Researcher: The target is a bacterial PAS domain-containing protein, with this sequence: MRQGPHDELPIDRLFEESSDPVYIIDPPRDRIVEANAAGCRMLEYTREELLATPISDIHPAELPQLQTFFDVALADGANWTIALSCRTKSGKFLPTELALYLLDTGKELYVVGLLRDRSEHRG

The starting minibinder is: NEGPFGLSKEEQEELQLMAAALMLLFEEAKEKDGDMSMEKFMKRVKKEKKEDPEAYKEKVREKMKELQ

Modelled complex:
Amino acid sequence: MRQGPHDELPIDRLFEESSDPVYIIDPPRDRIVEANAAGCRMLEYTREELLATPISDIHPAELPQLQTFFDVALADGANWTIALSCRTKSGKFLPTELALYLLDTGKELYVVGLLRDRSEHRG
Amino acid sequence: NEGPFGLSKEEQEELQLMAAALMLLFEEAKEKDGDMSMEKFMKRVKKEKKEDPEAYKEKVREKMKELQ
């Protein structure tokens, strides 16, 4: 039961249990470095598989556009699009809404991605 | 639980905390503005970061503290 947040919900559980697909990305290395449960389910990979899968394999038809999209997020701190699709592990292509935020730790730059499936109407 | 790129557990937790803080800021924006969309929120973040990057960083850090 997810009631009583004071001693049952460490920070990794809040991230992990959100209903929104979320990914933390290292764009120069073409890698996802973290993903929550919803993010894994949406792409049909386990977390371990996602961390081992190049992002270019998830967006095989749109690599130049994806690279530019990441580059803008790194330069401007954020970016947003509905023009990219992703391929799930089973080969299904999902039209998506993708938002990127720059995560600047002071030592390294990462990007968090929020991904929404646009293939069906959700209230 | 270190990733294949040598990220320490501490680094992973910090990144998760930062992501969670941004997710919470988005949820709060939606509660205040029923017309808030992901696109609209991202434009706001871009503008805030460009106009006053230190205030934006502090806003995110304050939200991270609330999650701890």

Every structure and binding effect here is a computed prediction, and none is measured.

The first variant swaps binder P4->Q and F41->I. P4 is a loop residue with no lasting target contact, and F41, in helix 2, rests on target Y101. What happens?

Modeller: Predicted affinity falls sharply, with no reliable placement of the binder. Losing proline's rigidity or the aromatic contact could be responsible.

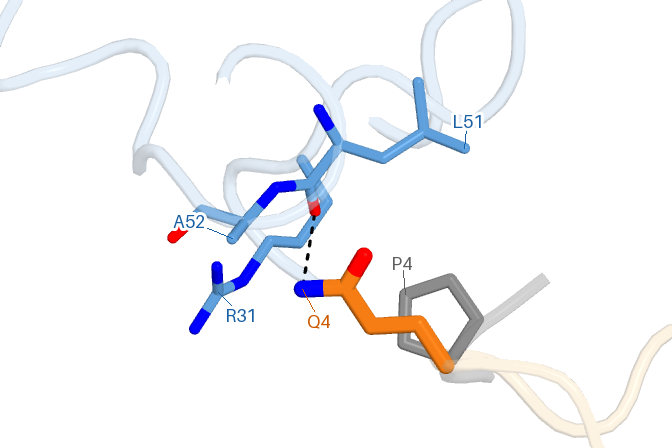
P4->Q near target R31, L51 and A52, with the old side chain gray, the new one orange and target residues blue. Only one of the repeated predictions is pictured each time, with dashes for its possible hydrogen bonds; the discussion ignores those that don't recur across predictions.

Researcher: What about M38->R with F41->L? M38, in helix 2, lies against target W80, E97, A99 and R116, and F41 against Y101.

Modeller: Predicted affinity is about the same, so the starting design stays. The binder shifts: R38 hydrogen-bonds to the backbone of target V33, and L41 has no steady partner. The new arrangement may offset the lost packing.

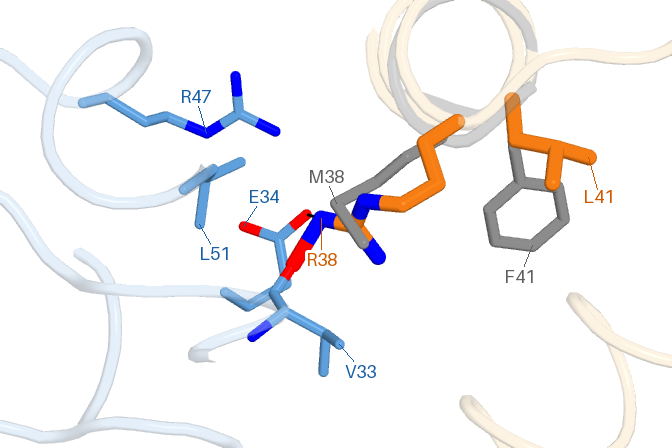
M38->R and F41->L near target V33 and E34, with the old binder superposed on the new pose.

Researcher: And A19->R with E39->Q? A19, in helix 1, sits against target F15 and V112, while E39, in helix 2, touches W80.

Modeller: The pair is predicted to destabilize the complex greatly, leaving no dependable pose. Arginine probably suits alanine's small nonpolar site poorly, though Q39 may contribute.

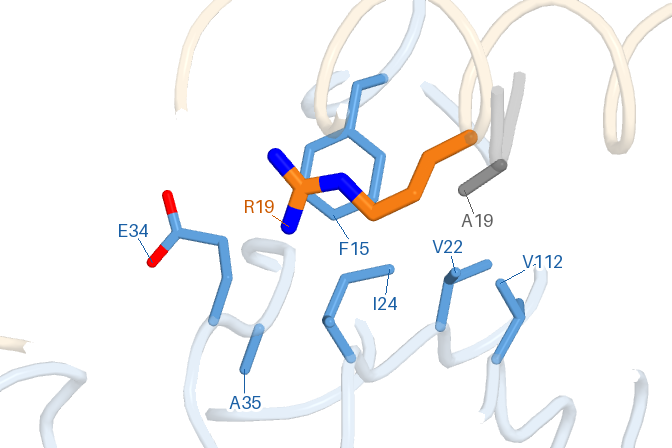
A19->R near target F15, I24 and V112.

Researcher: Next are L7->H and L22->W. Loop residue L7 touches target V33, and L22, in helix 1, touches Y101.

Modeller: Predicted affinity decreases. The binder moves, H7 loses steady contact, and W22 meets target I11 and I24 instead. Histidine may be too polar here, or tryptophan too bulky.

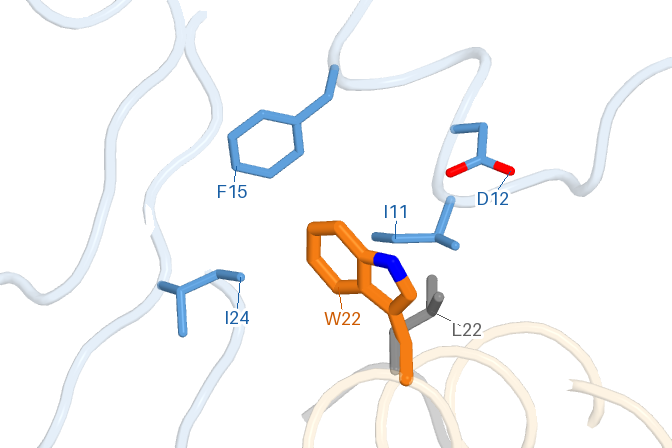
L22->W near target I11 and I24, with the old binder superposed on the new pose.

Researcher: How do L15->Y and M38->L fare? L15, in helix 1, nestles against target I24, L103 and Y110, and M38 against the W80 and A99 patch.

Modeller: Predicted affinity is far lower, and no convincing pose emerges. Tyrosine could crowd the first site, and branched leucine may not follow methionine's path at the second.

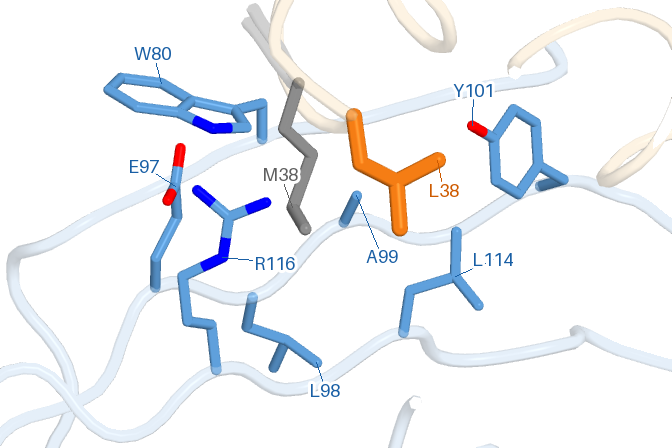
M38->L near target W80, E97, A99 and R116, with the variant superposed on the earlier pose.

Researcher: Take M38->Q with L67->I. M38 covers that same patch, and L67, in helix 3, grazes target I11 and L14.

Modeller: There is a large fall in predicted affinity. In a shifted pose, Q38 lies on target V33 and I67 brushes D104 and T105. Giving up methionine's packing is a plausible cause.

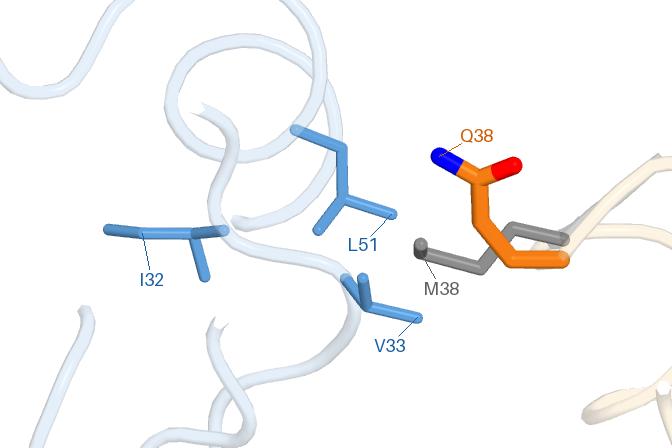
M38->Q near target V33 and L51, with the old binder superposed on the new pose.

Researcher: What of L7->I with Q16->K? L7 contacts target V33, and Q16, in helix 1, contacts F15.

Modeller: Predicted affinity rises greatly, making this the best design so far. The binder repositions, with I7 still on target V33. K16 lies along target I11 and E34 and forms a salt bridge with D12. Positive charge plausibly suits these acidic neighbors, but either swap could drive the gain.

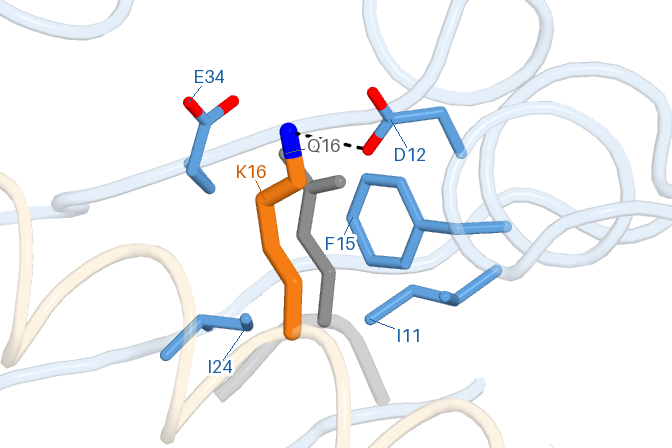
Q16->K near target I11, D12 and E34.

Researcher: From that design, consider K16->Y and M38->I. K16 has those contacts, and M38 now touches target E97, A99, L114 and R116.

Modeller: Predicted affinity decreases steeply, and the pose becomes uncertain. A bulky ring and a branched side chain each replace a flexible one, and either might fit badly.

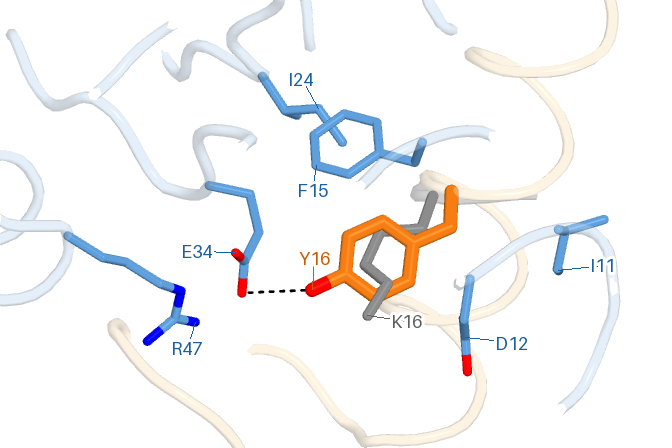
K16->Y near target I11, D12 and E34.

Researcher: And F5->N with L22->F? Loop residue F5 rests on target R31, L51 and A52, with a backbone hydrogen bond to R31. L22 now only skims target Y101, L102, L103 and V112.

Modeller: These swaps are predicted to stabilize the complex, and both carry forward. N5 keeps the bond to target R31 and adds one to V33's backbone. F22 settles on target Y101 and L114, perhaps filling space that leucine left open without tryptophan's bulk.

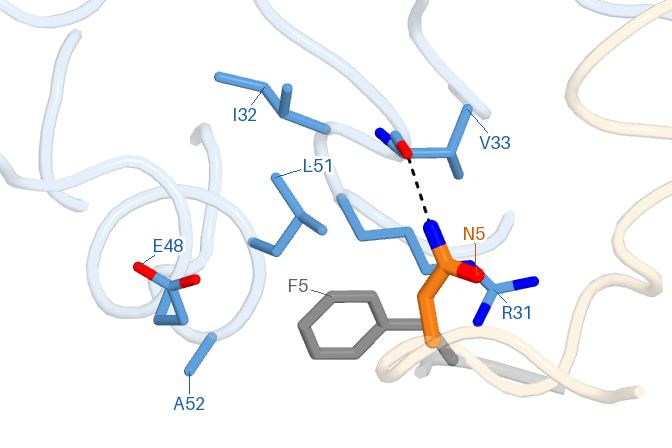
F5->N near target R31, V33 and L51.

Researcher: Next come M18->Q and K49->L. M18, in helix 1, touches target L103 and D104, and K49, in helix 2, touches G77 and Y101.

Modeller: Predicted affinity increases, giving a new best design so far. Q18 stays on target L103 and hydrogen-bonds to D104's backbone, while L49 adds A78 to lysine's contacts. The amide bond and the nonpolar packing could each help.

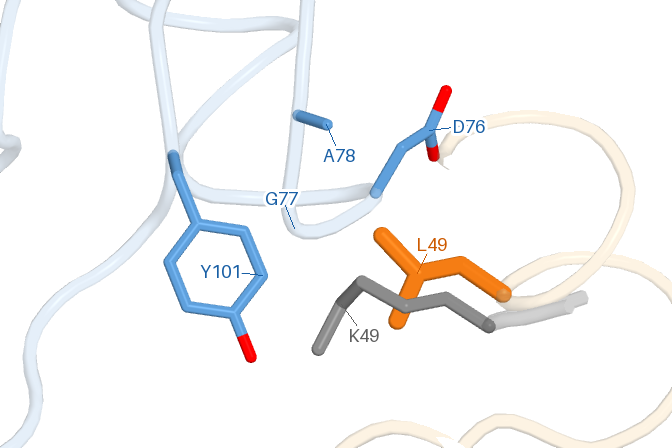
K49->L near target G77, A78 and Y101.

Researcher: What about G3->N with K16->I? Loop residue G3 has no regular partner, while K16 pairs with target D12 and touches E34.

Modeller: Predicted affinity is essentially unchanged, so neither is kept. N3 stays free, and I16 rests on target F15. The salt bridge seems dispensable, perhaps because nonpolar packing replaces it.

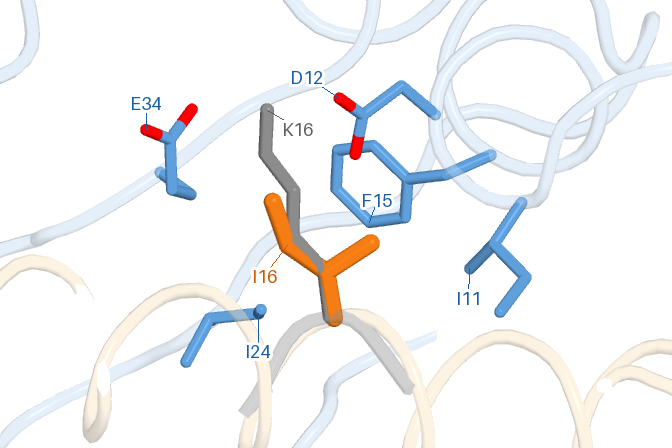
K16->I near target D12, F15 and E34.

Researcher: How about A19->P with Y56->P? A19 sits against target F15, I24 and V112, and Y56, in helix 3, against Y101.

Modeller: Predicted affinity is lower. P19 keeps alanine's contacts and adds target L103, but P56 hardly reaches Y101, and binder N5 and I7 lose contacts. Proline lacks the backbone NH that helices use, so distortion is plausible.

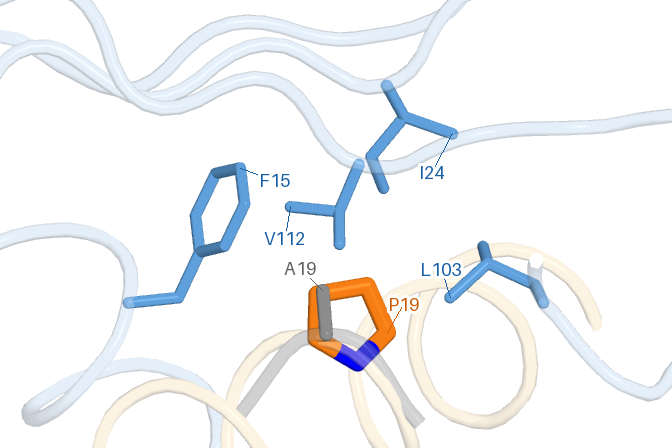
A19->P near target F15, I24, L103 and V112.

Researcher: And Q12->H with A19->W? Q12, in helix 1, grazes target V33, and A19 occupies that nonpolar site.

Modeller: Predicted affinity falls. H12 hydrogen-bonds to target E34, and W19 reaches L14, F15, S18 and V22. Binder M23 loses target F15 and V22, suggesting that the large ring displaces it.

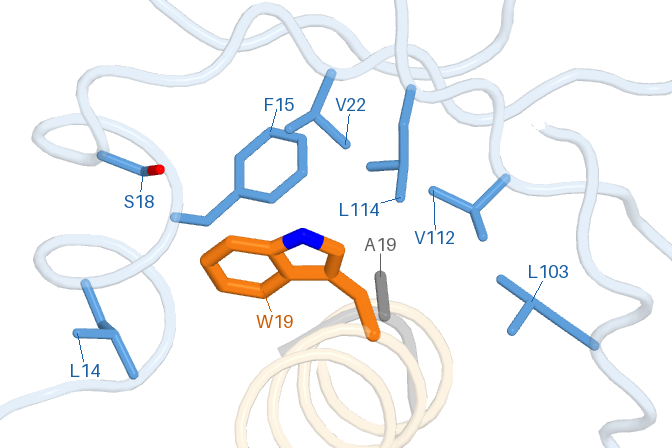
A19->W near target L14, F15, S18 and V22.

Researcher: Consider L15->M with E39->R. L15 touches target I24, L103, T105 and Y110. E39 lies on target W80 and makes a backbone hydrogen bond to E97.

Modeller: Predicted affinity holds level, and the best design so far stands. Both new residues retain those contacts. Methionine is close to leucine in size, and a backbone bond can survive a charge reversal.

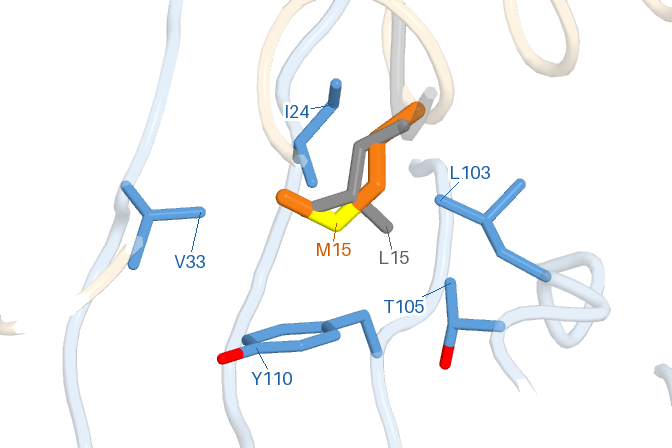
L15->M near target I24, L103, T105 and Y110.

Researcher: What about L15->V with V60->P? L15 fills that same site, and V60, in helix 3, contacts target Y101.

Modeller: Predicted affinity is much lower. V15 keeps target I24 and Y110 but loses L103 and T105, and P60 scarcely meets Y101. Valine may be too short, and proline may disturb the helix.

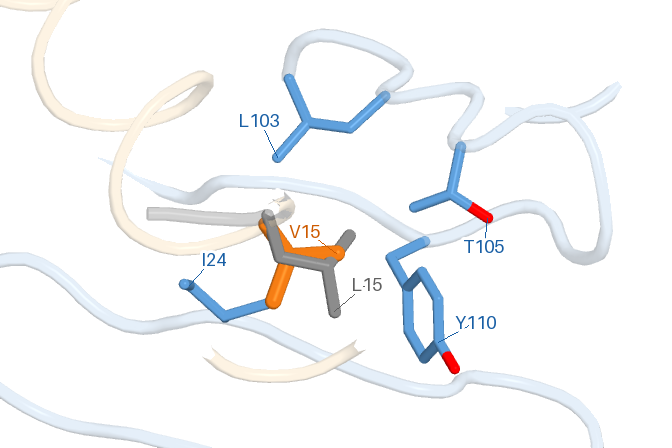
L15->V near target I24, L103, T105 and Y110.

Researcher: And F26->Y with E66->D? F26, in helix 1, rests on target L114, while E66, in helix 3, has no stable contact.

Modeller: There is little change in predicted affinity, so neither carries forward. Y26 stays on target L114 and D66 remains free, as fits conservative swaps. Binder K30 gains a salt bridge with target D20, without evident benefit.

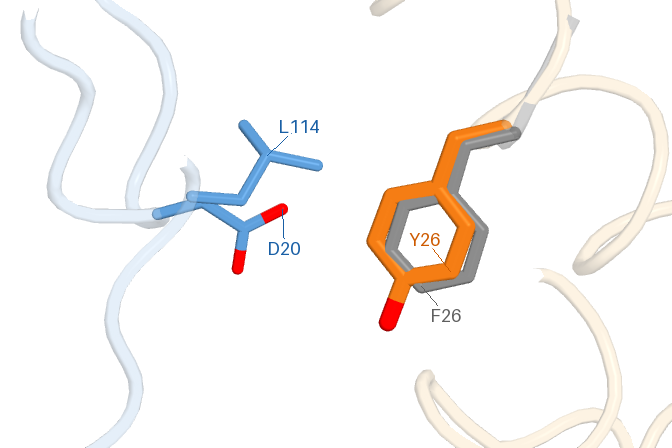
F26->Y near target D20 and L114.

Researcher: How do L17->Q and A19->E fare? L17, in helix 1, touches target I11, and A19 touches F15, I24 and V112.

Modeller: They are predicted to destabilize the complex substantially. Q17 keeps target I11, while E19 retains V112 and trades F15 and I24 for V22. A charge among nonpolar residues is probably costly, though Q17 may share the blame.

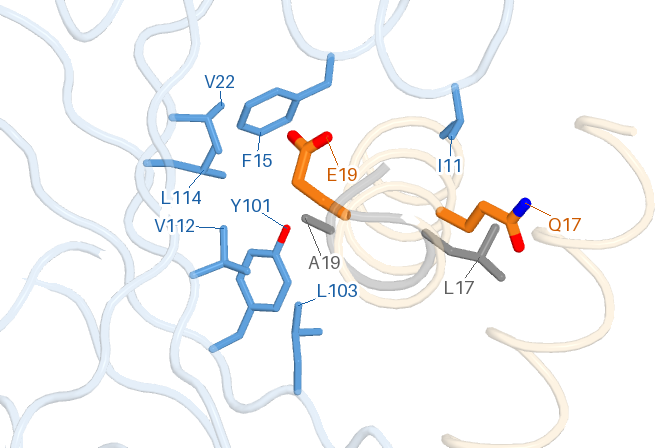
A19->E and L17->Q near target I11, F15, V22 and V112.

Researcher: What about A19->G with E66->K? A19 has those same neighbors, and E66 has no steady partner.

Modeller: Predicted affinity stays about level, and neither is kept. G19 only brushes target L103 and V112, and K66 brushes P10. Binder F22 gains target V112, possibly making up for the missing methyl group.

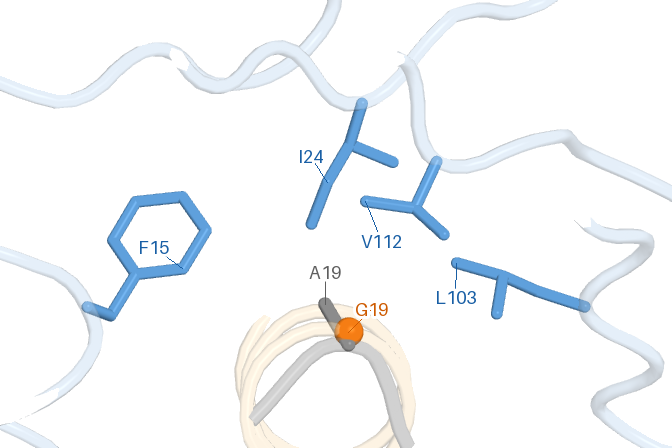
A19->G near target F15, I24, L103 and V112.

Researcher: Which design is best overall?

Modeller: The one carrying F5->N, L7->I, Q16->K, M18->Q, L22->F and K49->L. Its predicted affinity is far higher than the starting design's, and its interface is modelled with confidence: NEGPNGISKEEQEELKLQAAAFMLLFEEAKEKDGDMSMEKFMKRVKKELKEDPEAYKEKVREKMKELQ

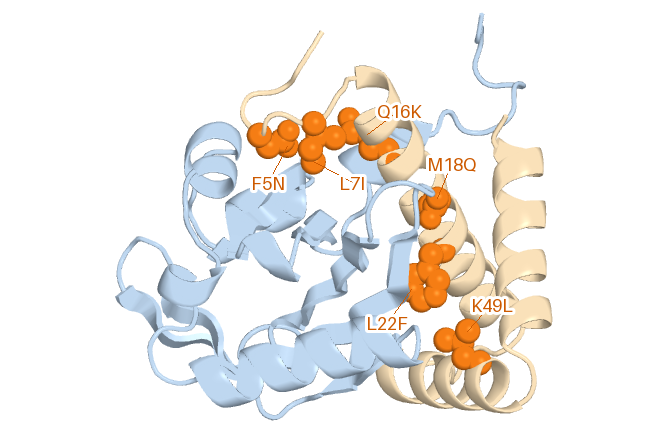
The final complex, with the target pale blue, the binder pale orange and the changed side chains as orange spheres.

Researcher: What does this target want from a binder?

Modeller: The predictions favor nonpolar packing across the target's strands, with polar contacts around it. Swaps came in pairs, so individual preferences are inferred.

In the binder's helix 1, they favor leucine or methionine at 15 against target I24, L103 and Y110, alanine or glycine at 19, and phenylalanine at 22 against Y101 and L114. Binder position 16 takes lysine or isoleucine, and 26 takes phenylalanine or tyrosine. In helix 2, methionine at 38 suits target A99 and L114, and leucine at 49 suits G77, A78 and Y101. Binder I7 covers target V33, while N5 and Q18 hydrogen-bond to the target's backbone.

The predictions argue against bulk or charge at binder position 19, tyrosine or valine at 15, and prolines in the helices. Replacing binder M38 is risky too: only the arginine variant holds its predicted affinity, and it does so in a different pose.